# Antibody variants against a DUF2188 domain-containing protein

The target is a DUF2188 domain-containing protein from Bacillaceae.

Target sequence: MKTIYHVQSGKYEKWELKKEGANQATKTFETKEEAYQFGREMCDENRPSELIVHQLNGDIEDKSLYNK

Starting antibody Fv: VH: QVELVQSGAEVKKPGESLKISCKGSGYKKKGKRSGWVRQAPGKGLEWMGEIRLFSGNAEYSPSFQGQVTISADKSISTAYLQWSSLKASDTAMYYCARLAIPVMGYAYWGQGTLVTVSS VL: DIALTQPASVSGSPGQSITISCTGTSSDREGLYFLSWYQQHPGKAPKLMIYEGSKRASGVSNRFSGSKSGNTASLTISGLQAEDEADYYCSSGEYSRSIWVFGGGTKLTVL

All structures and outcomes described here are computed predictions, and none has been verified by measurement.

## The heavy-chain loops and their light-chain neighbours

The first step makes three changes, H:F54R, H:P102A and H:A107L (H: and L: mark the antibody's heavy and light chains, each numbered sequentially; target residues have no prefix). H:Pro102 rests against Gln37, while H:Phe54 and H:Ala107 have no stable contact with the target. If the binder takes on these changes, its engagement will likely be enhanced.

H:Arg54 forms a salt bridge with Glu45, H:Ala102 only grazes Gln37, and H:Leu107 makes no lasting contact. Elsewhere, L:Tyr95 gains packing and a hydrogen bond with Asp44. Pairing a positive side chain with an acidic helix is a plausible source of the gain, though no change is tested alone. This variant becomes the template, the best design so far, on which further changes are made.

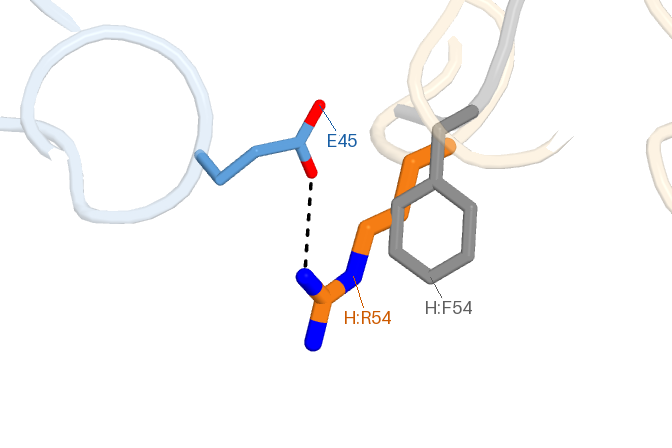
H:F54R beside Glu45, with the old side chain in gray, the new one in orange and the target residue in blue. Each close-up shows one of several predicted models, with close polar atoms joined by dashes; the description keeps to bonds found in a majority of the models.

The next step combines H:G31Y, H:M104W and L:S96V. H:Gly31 brushes Asp44 and Glu45, and H:Met104 lies against Arg40. L:Ser96 hydrogen-bonds to Arg47 through its own backbone, bonds to the backbone of Leu65, and leans on Tyr66. The result is probably a much worse binder.

The variant cannot be placed reliably on the target. Valine's branched side chain may crowd the strand at Leu65, but either new aromatic ring could also be responsible.

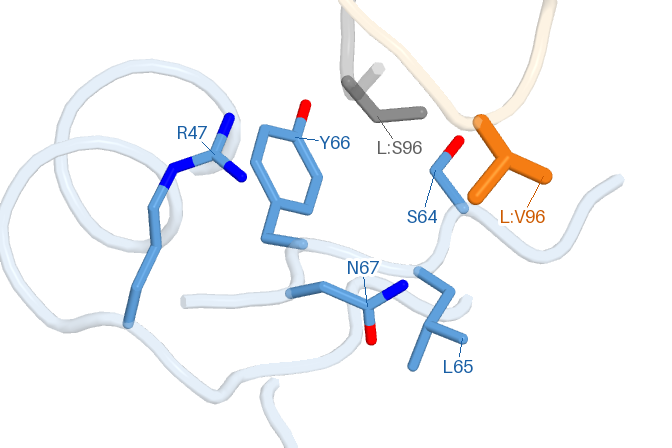
L:S96V laid onto the template's pose, near Arg47, Leu65 and Tyr66.

H:R52Y replaces a CDR-H2 arginine that hydrogen-bonds to the backbone of Lys68 and lies against Arg47 despite their like charges. This change is likely a large setback.

No dependable binding pose emerges. Removing a repulsion looks attractive, but arginines can stack their flat charged groups, and tyrosine may be unable to keep that packing while reaching Lys68.

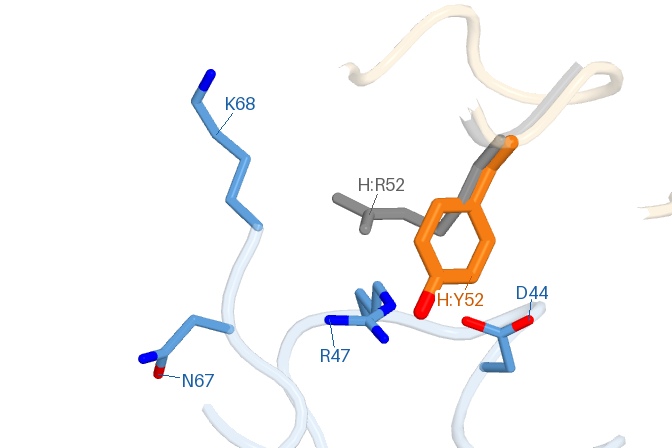
H:R52Y laid onto the template's pose, near Asp44, Arg47 and Lys68.

Now take H:G31H, L:K55Y and L:S96V together. H:Gly31 sits at the edge of Asp44 and Glu45, L:Lys55 forms a salt bridge with Glu33, and L:Ser96 meets Arg47, Leu65 and Tyr66. The predicted effect is that binding gets much weaker.

The position of the antibody is uncertain. Both variants containing L:S96V also enlarge H:Gly31, so disruption at the serine cannot be separated from crowding at the glycine.

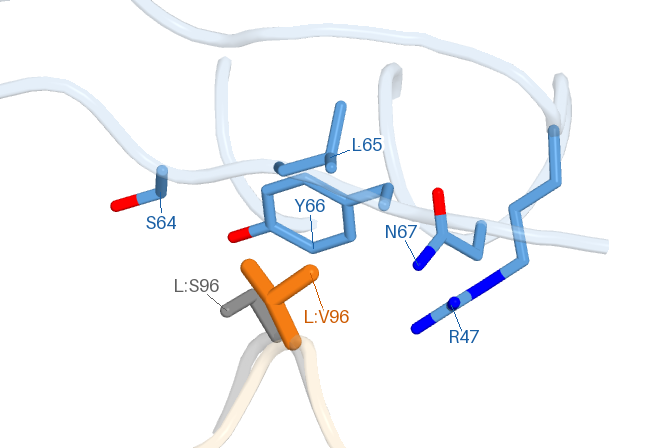
L:S96V overlaid on the template's pose, with Arg47 and the stretch from Ser64 to Asn67.

## CDR-H3 and CDR-L2 around Glu33, Gln37 and Arg40

H:A102H puts an imidazole ring where alanine just reaches Gln37. With this change, engagement will likely be preserved.

Histidine also only skims Gln37, which suggests a peripheral position with room to spare. The salt bridge between L:Lys55 and Glu33 disappears at no evident cost. The template keeps its alanine.

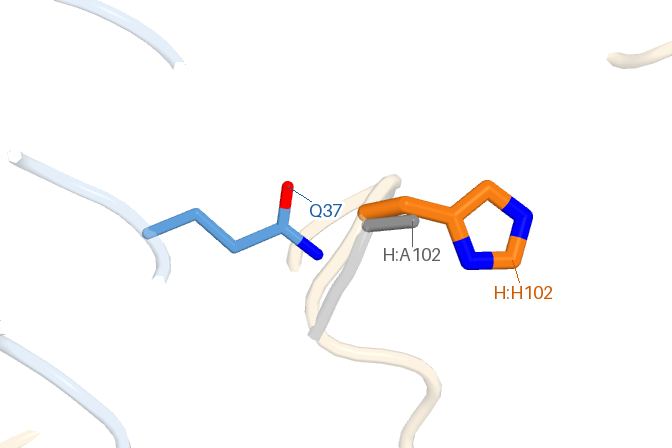
H:A102H beside Gln37.

The following step joins H:N57D, H:M104Q and L:K55R. H:Asn57 lightly touches Lys68, H:Met104 packs against Arg40, and L:Lys55 pairs with Glu33. This combination is probably a worse binder.

H:Asp57 still only brushes Lys68, H:Gln104 makes glancing contact with Glu33, Gln37 and Arg40, and L:Arg55 finds no steady partner. H:Arg52 loses its bond to Lys68, and L:Tyr95 lets go of Asp44. Polar glutamine may cover the hydrocarbon stem of Arg40 less well than methionine does, although the other changes could share the blame.

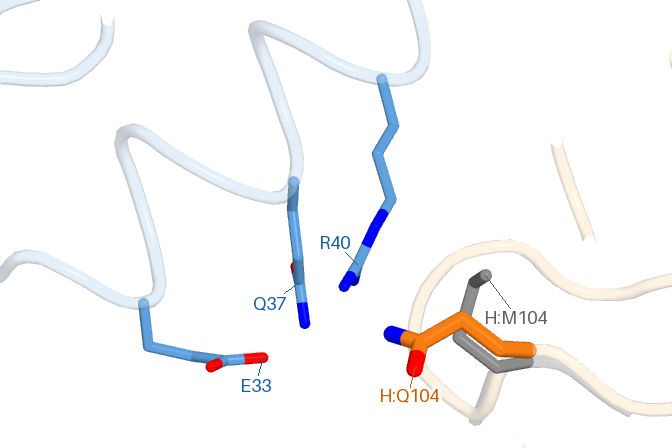
H:M104Q with Glu33, Gln37 and Arg40.

L:K55L, made alone, exchanges the lysine paired with Glu33 for an uncharged, branched side chain. It is likely a major setback.

The prediction settles on no trustworthy pose. Leucine cannot form the salt bridge, but the H:A102H variant loses that bridge harmlessly, so the contacts do not explain an effect this large.

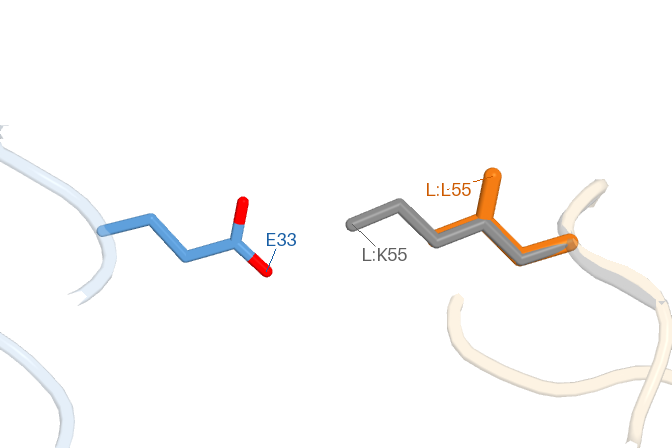
L:K55L laid onto the template's pose, beside Glu33.

## The loops around Arg40, Asp44 and Tyr66

Consider H:R33V, L:F34Y and L:Y95L. H:Arg33 forms a salt bridge with Asp44 while lying near the like charge of Arg47. L:Phe34 rests on Arg40, and L:Tyr95 packs against Arg40, Asp44 and Tyr66, with a hydrogen bond to Asp44. The predicted effect is far weaker binding.

There is no reliable pose from which to read new contacts. The step removes a charge partner for Asp44 and alters both rings beside Arg40, and any of these could matter.

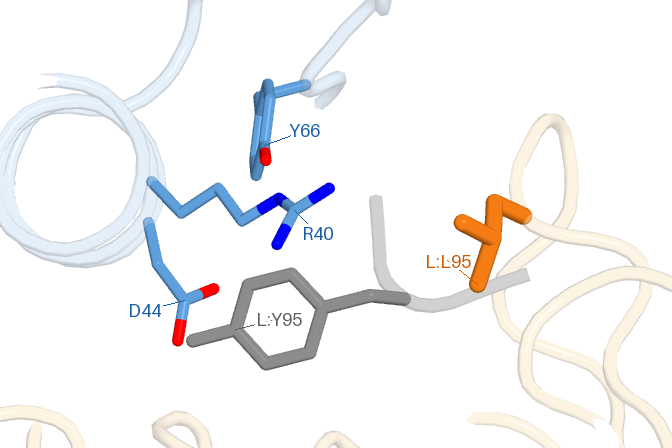
L:Y95L laid onto the template's pose, among Arg40, Asp44 and Tyr66.

Another combination is H:N57G, H:A102K and L:Y95L. H:Asn57 and H:Ala102 make marginal contact with Lys68 and Gln37 respectively, whereas L:Tyr95 spans Arg40, Asp44 and Tyr66. If the binder takes on all three, its engagement will likely be severely impaired.

Again the complex is poorly defined. Suspicion falls on L:Y95L, which is shared with the previous step, but neither step isolates it.

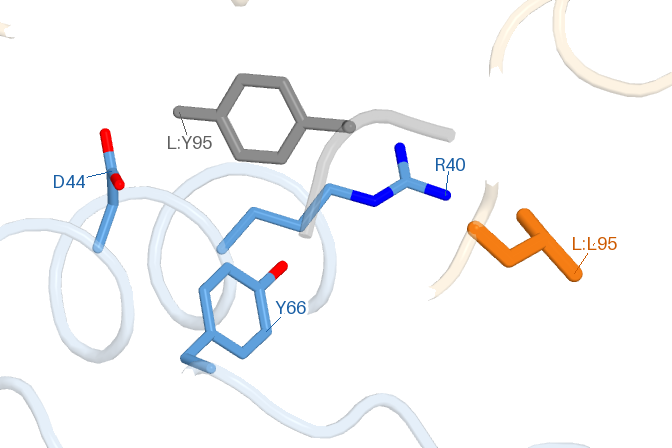
L:Y95L with Arg40, Asp44 and Tyr66, overlaid on the template's pose.

H:I101L moves the branch point of a side chain that lies across Gln37, Arg40 and Glu41. This is probably a neutral change.

Leucine retains packing only with Gln37, and the links from H:Arg52 to Lys68 and from L:Lys55 to Glu33 drop out. The contacts alone would suggest a penalty; perhaps an aliphatic group of this size against the helix is enough. Isoleucine stays in the template.

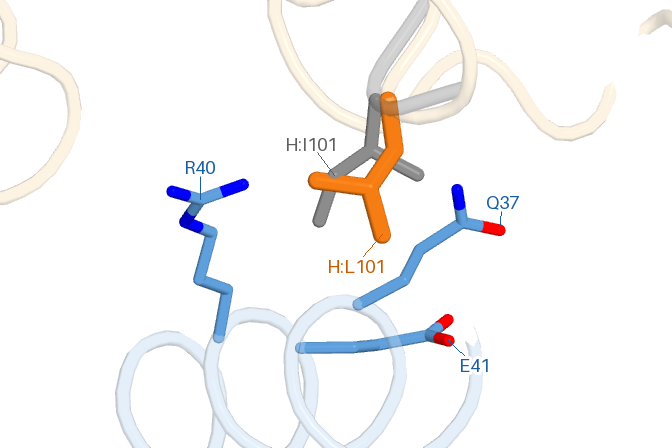
H:I101L with Gln37, Arg40 and Glu41.

L:Y95I changes only the tyrosine that contacts Arg40, Asp44 and Tyr66. It is likely a large setback.

The antibody adopts a different pose, in which L:Ile95 lies against Glu33 and Gln37. A short, branched side chain presumably cannot reach from the target's helix to Tyr66 on its strand as a broad aromatic ring does. The tyrosine may therefore help set the orientation of the whole binder.

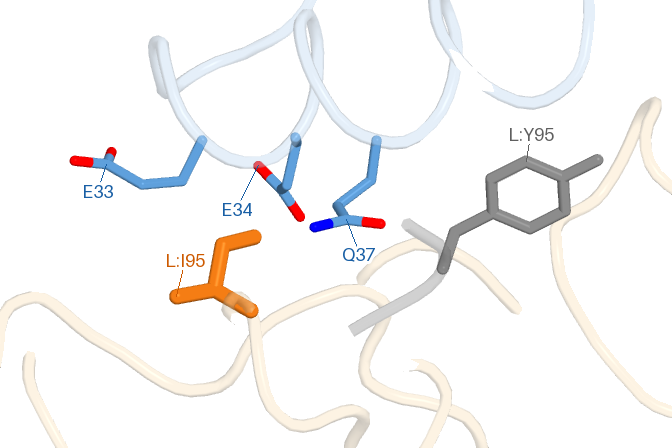
L:Y95I with Glu33, Glu34 and Gln37, the template laid onto the variant's pose.

The next changes all fall in the light chain: L:F34R, L:S96R and L:S98L. L:Phe34 contacts Arg40, L:Ser96 engages Arg47, Leu65 and Tyr66, and L:Ser98 grazes Arg47. The expected effect is that binding gets much weaker.

No convincing arrangement is found. The new arginines would sit near Arg40 and Arg47, so both repulsion and crowding are plausible, though individual contributions are unknown.

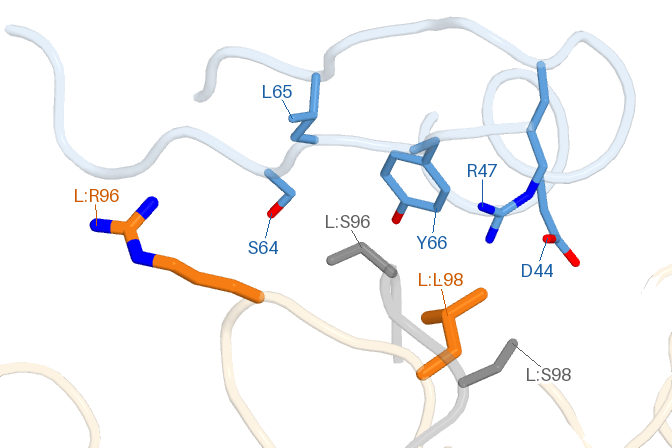
L:S96R and L:S98L laid onto the template's pose, near Asp44, Arg47, Leu65 and Tyr66.

H:R33L, H:N57S and L:F34Y come next. H:Arg33 pairs with Asp44, H:Asn57 skims Lys68, and L:Phe34 lies on Arg40. With these changes, engagement will likely be greatly impaired.

The pose is unresolved. Like the combination containing H:R33V, this one both removes the arginine and adds a hydroxyl to L:Phe34, so the two effects remain entangled.

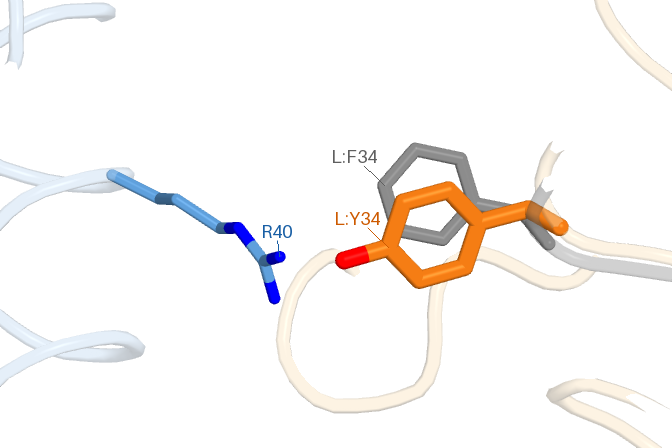
L:F34Y laid onto the template's pose, beside Arg40.

H:R33H alters just the arginine that bridges to Asp44 and neighbours Arg47. The variant is probably a far worse binder.

It has no well-defined placement on the target. Histidine is shorter and mostly uncharged at neutral pH, so the salt bridge seems to be worth more than any relief from repulsion by Arg47. That reading also fits the valine and leucine variants, and it leaves the effect of L:F34Y open.

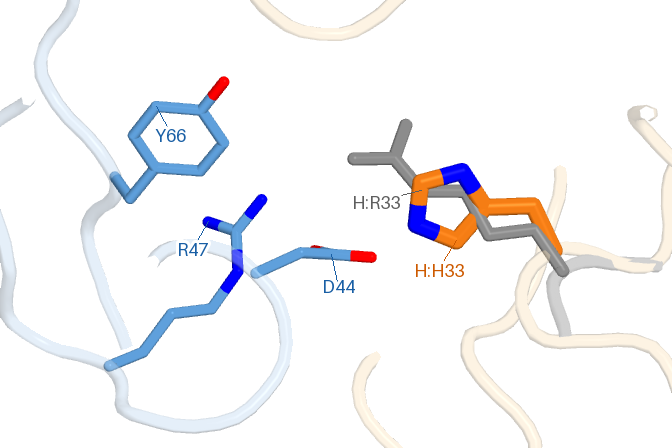
H:R33H laid onto the template's pose, with Asp44, Arg47 and Tyr66.

## The helix face and the target's C-terminal segment

H:M104Y puts a phenol ring in place of the flexible methionine lying against Arg40. This change is likely an improvement.

H:Tyr104 packs against both Gln37 and Arg40 and hydrogen-bonds to Arg40, while the backbone of H:Ile101 gains a hydrogen bond to Gln37. L:Tyr95 gives up its contacts with Asp44, which thus appear dispensable. A flat surface with a polar tip probably suits these long, polar target side chains. Glutamine lacks the ring and tryptophan is bulkier with no hydroxyl, although neither is tested alone. H:M104Y is carried into the template.

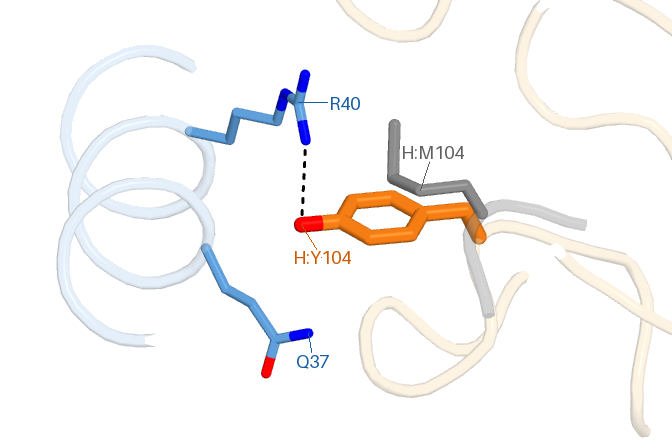
H:M104Y with Gln37 and Arg40.

On this template, L:Y95L replaces the ring that rests on Arg40 and Tyr66. Binding is predicted to get much weaker.

The antibody can no longer be positioned with confidence. Leucine and isoleucine have now each been tried alone here, and the results suggest that hydrophobicity cannot substitute for tyrosine's shape and reach.

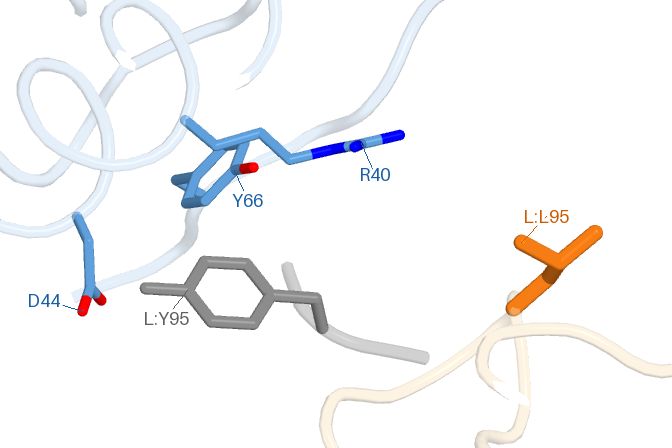
L:Y95L laid onto the template's pose, near Arg40, Asp44 and Tyr66.

H:R52Y is also tried on the updated template, where the arginine still lies against Arg47 and bonds to the backbone of Lys68. If the binder takes on this change, its engagement will likely be sharply impaired.

As before, no reliable pose appears. The H:I101L variant loses the Lys68 bond without penalty, so lost packing with Arg47 or a poor fit of the rigid ring is the more plausible cause.

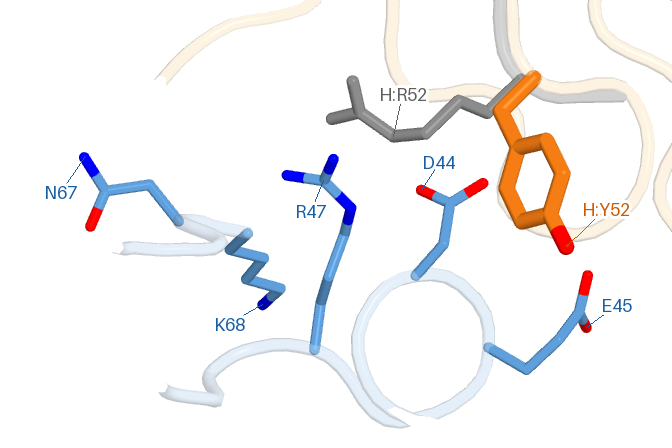
H:R52Y overlaid on the template's pose, with Asp44, Glu45, Arg47 and Lys68.

H:I101S, H:A102T and H:Y104S place small hydroxyl-bearing residues along CDR-H3. H:Ile101 packs against Gln37 and Glu41 and bonds to Gln37 through its backbone, H:Ala102 grazes Gln37, and H:Tyr104 covers Gln37 and Arg40, bonding to the latter. The result is probably a much worse binder.

Its pose is uncertain. The serines presumably offer too little surface to cover the helix, though the loss cannot be assigned to any one change.

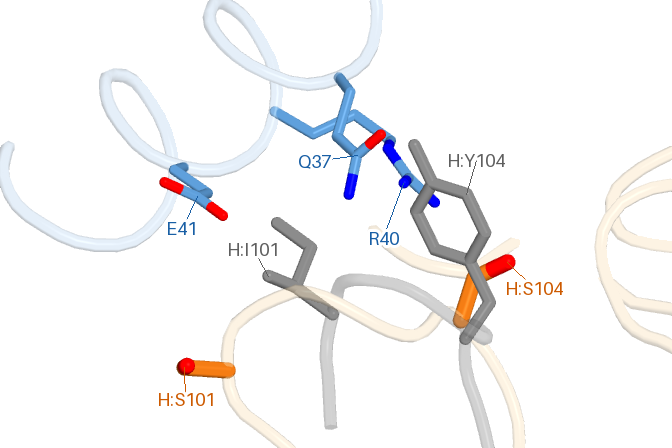
H:I101S and H:Y104S laid onto the template's pose, with Gln37, Arg40 and Glu41.

## The interface as a whole

The best design carries H:F54R, H:P102A, H:M104Y and H:A107L. Its interface is modelled with confidence, and it is predicted to be a far better binder than the starting antibody.

Best design: VH: QVELVQSGAEVKKPGESLKISCKGSGYKKKGKRSGWVRQAPGKGLEWMGEIRLRSGNAEYSPSFQGQVTISADKSISTAYLQWSSLKASDTAMYYCARLAIAVYGYLYWGQGTLVTVSS VL: DIALTQPASVSGSPGQSITISCTGTSSDREGLYFLSWYQQHPGKAPKLMIYEGSKRASGVSNRFSGSKSGNTASLTISGLQAEDEADYYCSSGEYSRSIWVFGGGTKLTVL

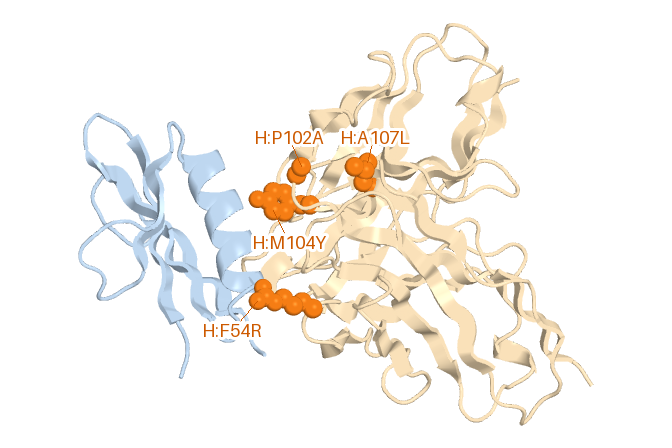
The whole complex, with the target in pale blue, the binder in pale orange and the side chains that differ from the start as orange spheres.

The predictions favor positive side chains facing the acidic residues of the target's helix: H:Lys29 at Glu41, H:Arg33 at Asp44 and H:Arg54 at Glu45. The evidence is strongest for H:Arg33. Around Gln37 and Arg40 they favor broad packing, with tyrosine at H:104, isoleucine or leucine at H:101, and the ring of L:Phe34, whose contribution is not isolated.

Toward Arg47 and the target's strand, the favored arrangement keeps L:Tyr95 between Arg40 and Tyr66, H:Arg52 against Arg47, and the small, hydrogen-bonding L:Ser96 beside Leu65. H:102 is more permissive, accepting alanine or histidine.

The predictions argue against branched aliphatic residues at L:95, tyrosine at H:52, loss of the charge at H:33, and trading the large CDR-H3 side chains for small polar ones. They also disfavor replacing L:Lys55 with leucine, for reasons the modelled contacts do not reveal.